# Mutations in a minibinder against a type 1 glutamine amidotransferase-like protein

The target was a type 1 glutamine amidotransferase-like domain-containing protein from Lactobacillales.

Target sequence: MTNILMSLFSEKEEWSSALEKYLAGKKVFILAFSFAAEYIHSSEEWIQAYGQPEGEYYTPMLKVLTSYGVGEEEISWGNYFEDSPRALQAKINEAEVLFLPGGAPDEFFDRLKEKNLIDAIQQFKGTILGFSAGAMVQIQDFHITEDDHYKEYGYHEGLDLLTDFDVEVHFEKDDSTMQASIQRCLKEKKKVVYGIGNAGAVIVEGDSILTLGEVEKYEQQSQ

Starting binder sequence: MRRPFEDTPAARQLRRRLRAARELYGGIFREAGARLAELASQGMTDEEEAELERLKFLLLPFLY

Predicted starting complex, target first:
Amino acid sequence: MTNILMSLFSEKEEWSSALEKYLAGKKVFILAFSFAAEYIHSSEEWIQAYGQPEGEYYTPMLKVLTSYGVGEEEISWGNYFEDSPRALQAKINEAEVLFLPGGAPDEFFDRLKEKNLIDAIQQFKGTILGFSAGAMVQIQDFHITEDDHYKEYGYHEGLDLLTDFDVEVHFEKDDSTMQASIQRCLKEKKKVVYGIGNAGAVIVEGDSILTLGEVEKYEQQSQ
Amino acid sequence: MRRPFEDTPAARQLRRRLRAARELYGGIFREAGARLAELASQGMTDEEEAELERLKFLLLPFLY
């Protein structure tokens, strides 16, 4: 299994070419379950947002994926409202890349659990690529820094693919709230937190952790 | 009646994330950025506050 964690999914970074070997010519399955319940309530609304060919989220994701050599016909989508758990598991088993979009990371995990996908994702042999909430949900227990949507700091259950660190996505070094969140996580939960900037990525393969672009590593102090 | 747009730390963070997304993706993110700037300058009616909340949820898959 390879895990790729980003804040924004982009083809325009100096390191972007490092993603080509994980994406070019691959079958990609998009788990489009990260939406907020307040916004998408039905299959019709889901299709308007994610559906082929003109969905508002589909079009920008397609643009970036095709820049990496993924064909549109090699992309499949998990419709939370229409696809059965068994159909979703079959799509996972056929995929070479699981794509985890951004959104509400706690609702994302809850929907993955509801559809009985946790074991299939944990057993996946290919590449799991996520940005924003899709990066966070790969962690065992991820923290959410308070912001406009999440009014208080907290820890949330994740996919348990990565156990040795947490992440702060959309990281800005001068943000005092993010700095406080990282220090709290280091005190309470994890020995390492990666601040992943909008131009940053982390690639995990076995015991190897590669940081690309705007990434800051924070470690628990021994004293 | 128009209520002022509050410049909270969370609102500033949203604007920064939206700016980054519109530079990369364009489209709906550019339109959203322009609309947010307009509401910030003129304040909001009740209907425009509901529009802003819908706009935030529309952008969630890319910003959180």
């Amino acid at each position: 299994m390879t895990n790729i964690l980003m804040s924004l999914f982009s083809e325009k970074e100096e390191w972007s070419s490092a993603l080509e070997k994980y994406l070019a010519g691959k079958k990609v399955f998009i788990l489009a379950f990260s939406f907020a319940a307040e916004y998408i309530h039905s299959s019709e609304e889901w299709i308007q947002a994610y559906g082929q060919p003109e969905g508002e989220y589909y079009t920008p994701m397609l643009k970036v994926l095709t820049s990496y050599g993924v064909g549109e016909e090699e992309i499949s989508w998990g419709n939370y409202f229409e696809d059965s758990p068994r159909a979703l598991q079959a799509k996972i088993n056929e995929a070479e890349v699981l794509f985890l979009p951004g959104g509400a990371p706690d609702e994302f995990f809850d929907r993955l659990k509801e559809k009985n996908l946790i074991d299939a994702i944990q057993q996946f042999k290919g590449t799991i690529l996520g940005f924003s909430a899709g990066a966070m949900v790969q962690i065992q227990d991820f923290h959410i820094t308070e912001d406009d949507h999440y009014k208080e700091y907290g820890y949330h259950e994740g996919l348990d693919l990565l156990t040795d660190f947490d992440v702060e996505v959309h990281f800005e070094k001068d943000d005092s709230t993010m700095q406080a969140s990282i220090q709290r996580c280091l005190k309470e939960k994890k020995k390492v937190v990666y601040g992943i900037g909008n131009a940053g990525a982390v690639i995990v393969e076995g015991d190897s952790i590669l940081t690309l672009g705007e990434v800051e590593k924070y470690e628990q102090q021994s004293q | 009646m128009r209520r002022p747009f509050e410049d909270t730390p969370a609102a500033r963070q949203l604007r920064r994330r939206l700016r980054a997304a519109r530079e990369l993706y364009g489209g709906i993110f550019r339109e959203a950025g322009a609309r947010l700037a307009e509401l910030a300058s003129q304040g909001m009616t009740d209907e425009e506050e509901a529009e802003l909340e819908r706009l935030k949820f529309l952008l969630l898959p890319f910003l959180y």

All structures and binding outcomes described here were predicted computationally rather than measured.

## F57->I

The F57->I variant had predicted binding about on par with that of the starting design, which remained the reference, meaning the best design so far. The mutation exchanged an aromatic ring in binder helix 3 for a smaller, branched side chain. Neither design could be placed reliably on the target, so their contacts could not be compared.

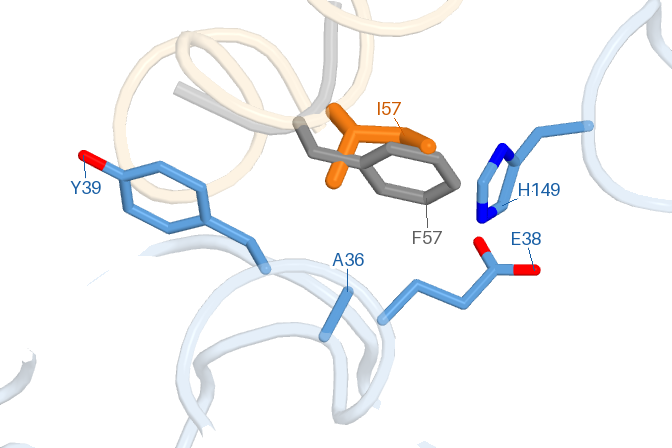
F57->I near target A36, E38, Y39 and H149, with the old side chain in gray, the new one in orange and target residues in blue. In every panel, a dashed line is a polar contact in that particular model; the text follows the consensus of the predictions, so the two can differ.

## R17->Y/L58->F

The pair R17->Y/L58->F was predicted to be detrimental and was not kept. It put aromatic rings in place of a positive charge in helix 1 and a leucine in helix 3. The binding mode stayed uncertain, and neither mutation could be blamed individually.

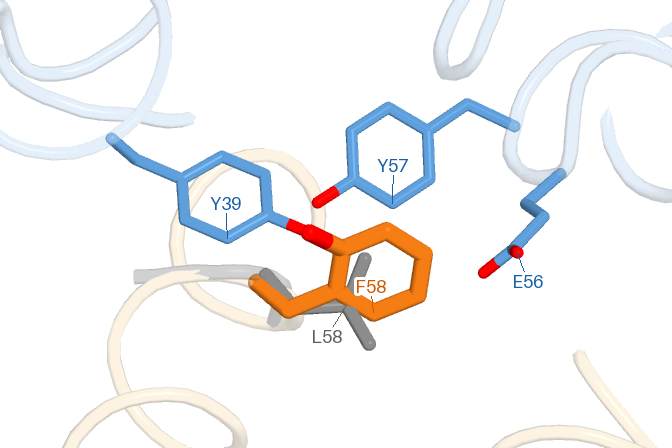
L58->F with target Y39, E56 and Y57.

## Y64->D

Relative to the reference, Y64->D seemed to disfavor complex formation in the model and was set aside. A short acid replaced the aromatic residue in the binder's terminal loop. Without a dependable placement for either design, contacts offered no explanation.

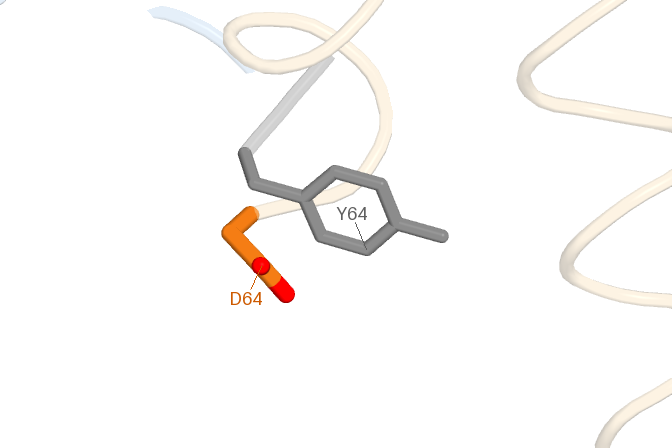
Y64->D, with the earlier binder superimposed on the new pose and no target residue near enough to draw.

## L58->R

The L58->R variant showed greatly improved predicted binding and became the reference. With arginine at this helix 3 position, the binder took up a well-defined placement. R58 formed a salt bridge with target E56 and a hydrogen bond to target Y39, packed against both, and made a backbone hydrogen bond to target Y57. Arginine combines a long stem with a charged, hydrogen-bonding tip, which probably suited this acidic and aromatic patch better than a purely hydrophobic side chain.

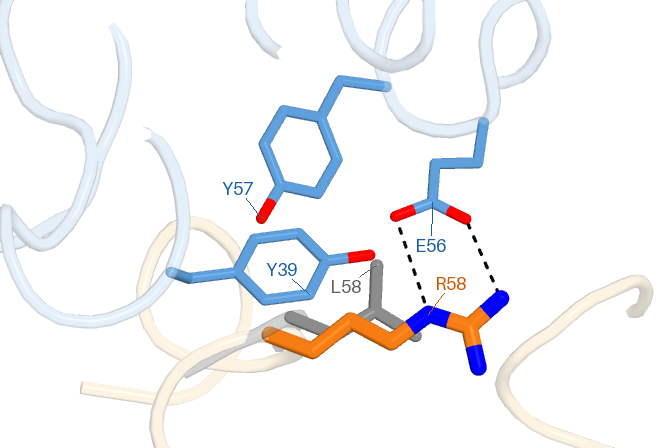
L58->R with target Y39, E56 and Y57.

## L24->P/Y64->F

Relative to the reference, L24->P/Y64->F weakened the predicted association and was dropped. In helix 1, L24 had rested against target L8, S10 and K12, whereas proline reached only S10. In the terminal loop, Y64 had made a backbone hydrogen bond to target S132, while phenylalanine only grazed that region. Binder P61 gained contact with target G102, but binder R17, R58 and F62 lost interactions. Reduced packing, helix distortion by proline or removal of the tyrosine hydroxyl could each have contributed.

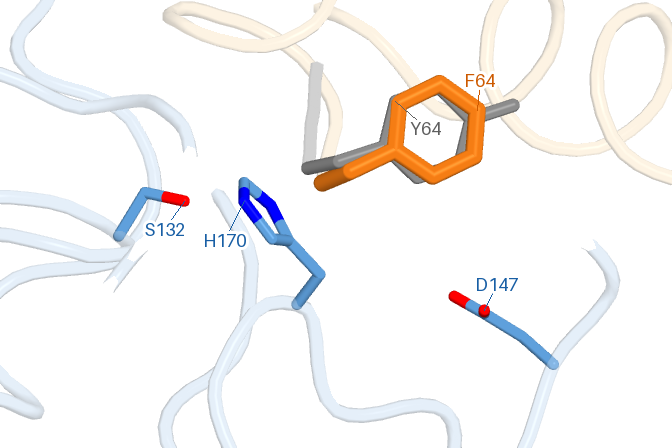
Y64->F with target S132, D147 and H170.

## L60->P

The binder carrying L60->P fell far short of the reference in predicted binding and was discarded. From helix 3, L60 had nestled against target A36, G103, A104 and H149; with proline, the complex could no longer be modelled with confidence. Proline lacks both leucine's reach and a backbone amide hydrogen, so it may have removed hydrophobic packing and disturbed the helix at once.

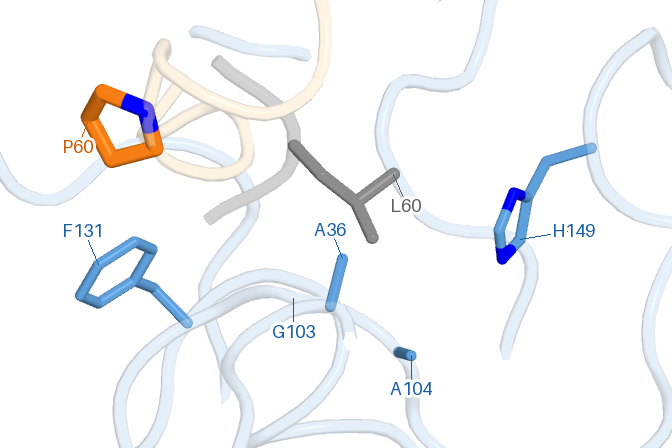
L60->P, superimposed on the earlier design's pose, with target A36, G103, A104, F131 and H149.

## A11->R

Predicted binding of the A11->R variant was stronger than that of the reference. Alanine at this helix 1 position had made no consistent contact, whereas arginine reached target D148 and formed a salt bridge. That attraction apparently outweighed any repulsion from binder E53, which now lay near the same aspartate. The new reference carried A11->R/L58->R.

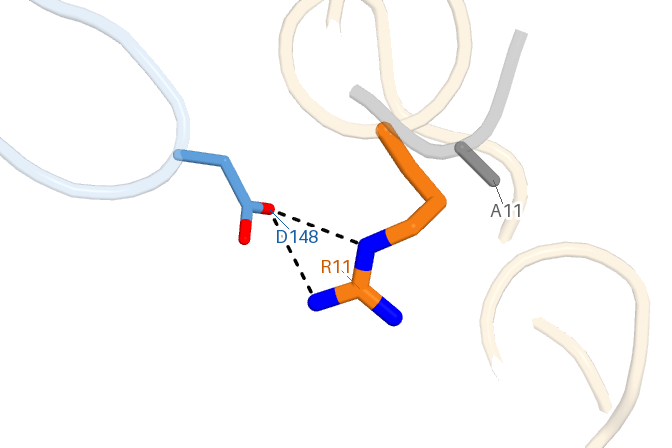
A11->R with target D148.

## R17->K/L60->V

For R17->K/L60->V, the computed verdict was unfavorable, and the reference stood. In helix 1, R17 had packed against target H170, while lysine instead formed a salt bridge with target D147. In helix 3, valine retained leucine's contacts with target A36, G103 and A104 but lost H149. Binder K56 also gained packing against target D148. The lost histidine contacts may have mattered more than these gains, although the two mutations were not separated.

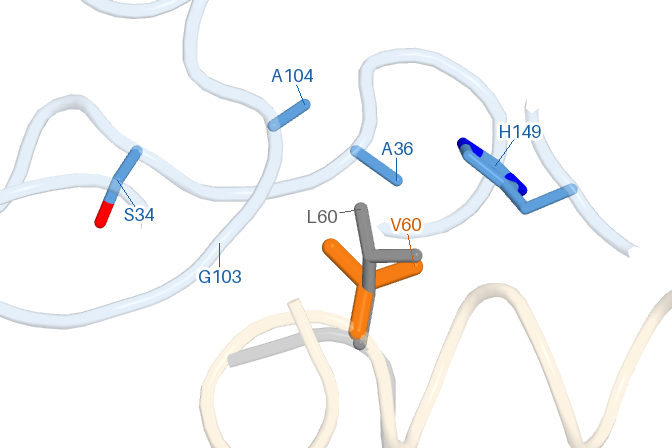
L60->V with target S34, A36, G103, A104 and H149.

## L18->I/L52->K

Compared with the reference, L18->I/L52->K appeared to favor formation of the modelled complex, and both mutations were carried forward. Position 18 in helix 1 made no lasting target contact with either side chain. In helix 3, L52 had only brushed target D148, whereas lysine formed a salt bridge with it.

Binder Q13, F29 and K56 also gained packing against target M178, Y57 and H149, respectively, while binder A10 lost contact with target D148 and R58 lost its hydrogen bond to target Y39. The added charge pair was a plausible source of the gain, but an indirect effect of I18 could not be excluded.

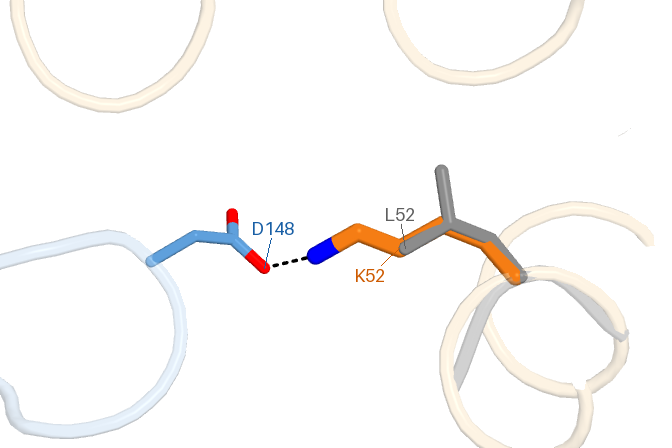
L52->K with target D148.

## I28->P

The I28->P variant showed essentially unchanged predicted binding and was not adopted. In helix 2, I28 had lain against target E56; proline met target P60 instead, and binder F29 lost its contact with target Y57. Tolerance of a residue that usually disrupts helices suggested that the exact packing here mattered little.

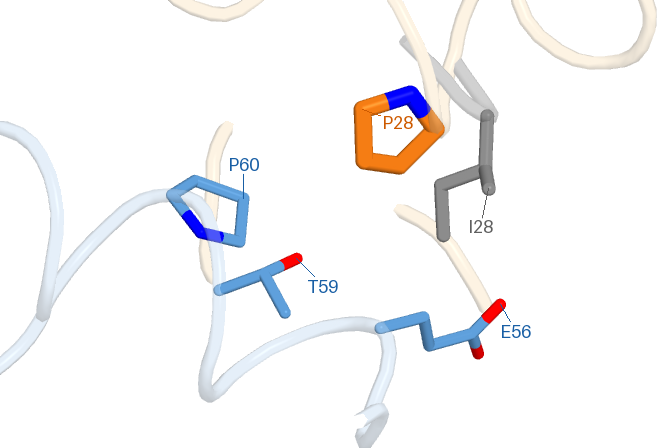
I28->P with target E56, T59 and P60.

## Q13->E/F29->L

The mutations Q13->E/F29->L did not appreciably alter the predicted association, so the reference was retained. In helix 1, glutamate gave up Q13's packing against target M178 and put a negative charge near target D175. In helix 2, leucine lost the contact of F29 with target Y57. Binder R58 also stopped packing against target E56. These apparent costs may have been offset by new packing of binder A10 against target D148 and a hydrogen bond from binder Y64 to target D147.

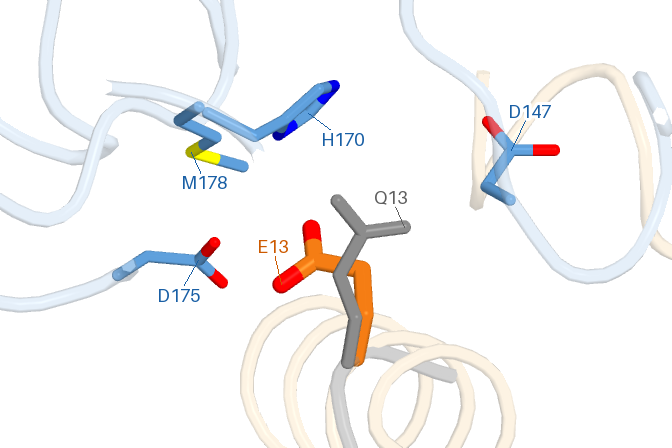
Q13->E with target D147, H170, D175 and M178.

## F57->W

The binder carrying F57->W roughly matched the reference in predicted binding and did not replace it. In helix 3, F57 had contacted target A36, E38 and H149, and tryptophan kept only A36 and E38. The larger ring thus seemed to be accommodated without offering an advantage.

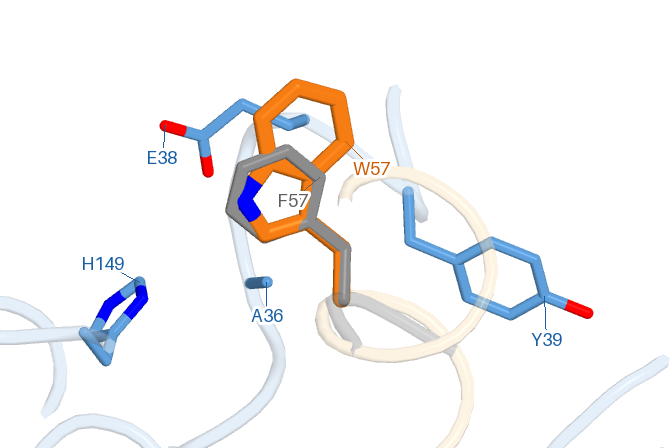
F57->W with target A36, E38, Y39 and H149.

## Q13->N/L14->R

Predicted binding of the Q13->N/L14->R variant was far weaker than that of the reference, and neither helix 1 mutation was kept. The shorter asparagine only skimmed target M178, against which Q13 had packed. R14 replaced leucine's packing against target D148 with a salt bridge, but binder K56 lost its own bridge to that residue. Binder R16 switched from target D175 to D174, and binder I28 replaced F29 against target Y57. Another cation may have crowded the basic residues already around D148, though the asparagine's share of the loss remained unknown.

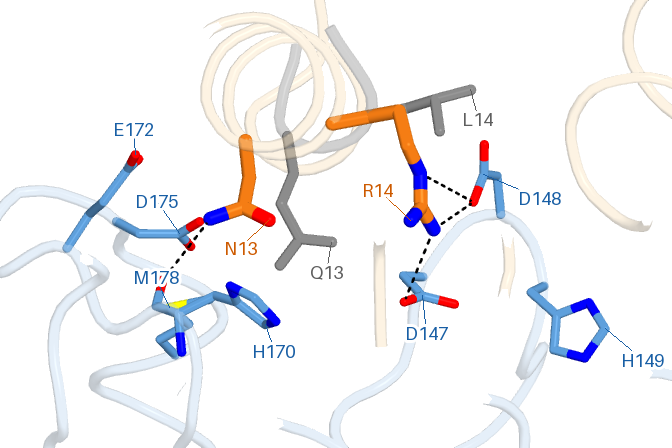
Q13->N/L14->R with target D147, D148, H149, H170, E172, D175 and M178.

## E53->N/P61->Y

The helix 3 pair E53->N/P61->Y was computed to be strongly detrimental and was rejected. Asparagine removed the negative charge near target D148, leaving only a glancing contact. P61 had packed against target Y57, whereas tyrosine lay against target G103, A104 and H149 and formed a hydrogen bond between its backbone and that of G103. Binder Y64 gained contact with target H170, but binder Q13, R17 and L24 lost packing against target M178, H170 and S10, respectively. The local gains may therefore have come at the expense of the fit of helix 1.

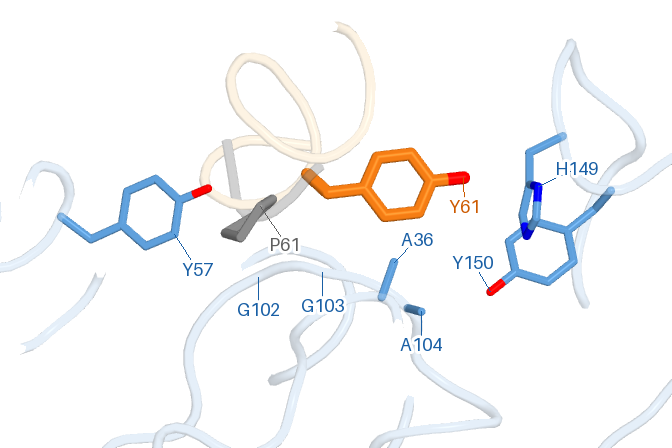
P61->Y with target A36, Y57, G102, G103, A104, H149 and Y150.

## P61->K

Relative to the reference, P61->K seemed to disfavor the modelled complex severely and was not retained. Like tyrosine, lysine at this helix 3 position left target Y57, packed against target A104 and H149, and made a main-chain hydrogen bond with target G103. The binder shifted: its E23 and Y25 gained contacts, while its A10, Q13 and L14 lost packing against target D147, M178 and D148, respectively.

This replacement of P61 was thus sufficient for a large predicted loss. Both substitutes supplied a backbone amide hydrogen that proline lacks, which may have drawn the binder toward G103 and into a poorer overall fit.

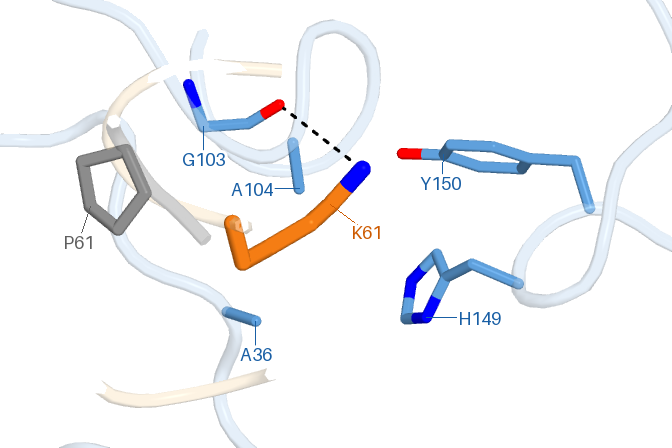
P61->K, with the earlier binder superimposed on the new pose, near target A36, G103, A104, H149 and Y150.

## A11->R/L18->I/L52->K/L58->R

The best design overall carried A11->R/L18->I/L52->K/L58->R. It ranked far above the starting design in predicted binding, and its interface was modelled with confidence.

Final binder sequence: MRRPFEDTPARRQLRRRIRAARELYGGIFREAGARLAELASQGMTDEEEAEKERLKFRLLPFLY

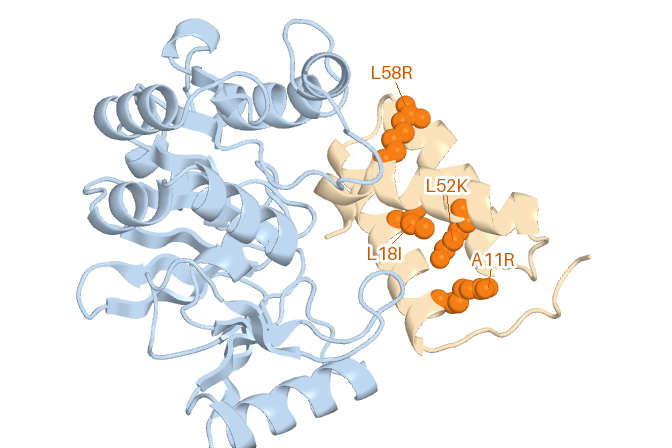
The whole final complex, with the target in pale blue, the binder in pale orange and side chains that differ from the start as orange spheres.

The predictions favored a binder anchored through helix 3. The clearest preferences were arginine at position 58, against target E56 and Y39; leucine at 60, against target A36, G103, A104 and H149; and proline at 61, against target Y57. They also favored long, positive side chains facing target D148, with direct support for binder R11 and support from a paired mutation for K52. Other paired mutations suggested, less firmly, keeping the binder's hydrophobic L14 and L24, its R17 against target H170 and its Y64 beside target S132. Binder positions 28, 29 and 57 tolerated the nonpolar replacements tried.

The predictions argued against proline at binder position 60 and against exchanging P61 for tyrosine or lysine. More tentatively, they disfavored shortening L60, placing proline at 24 or adding another cation at 14. New salt bridges and hydrogen bonds were not enough in themselves, and were favored only where the binder's wider packing largely survived.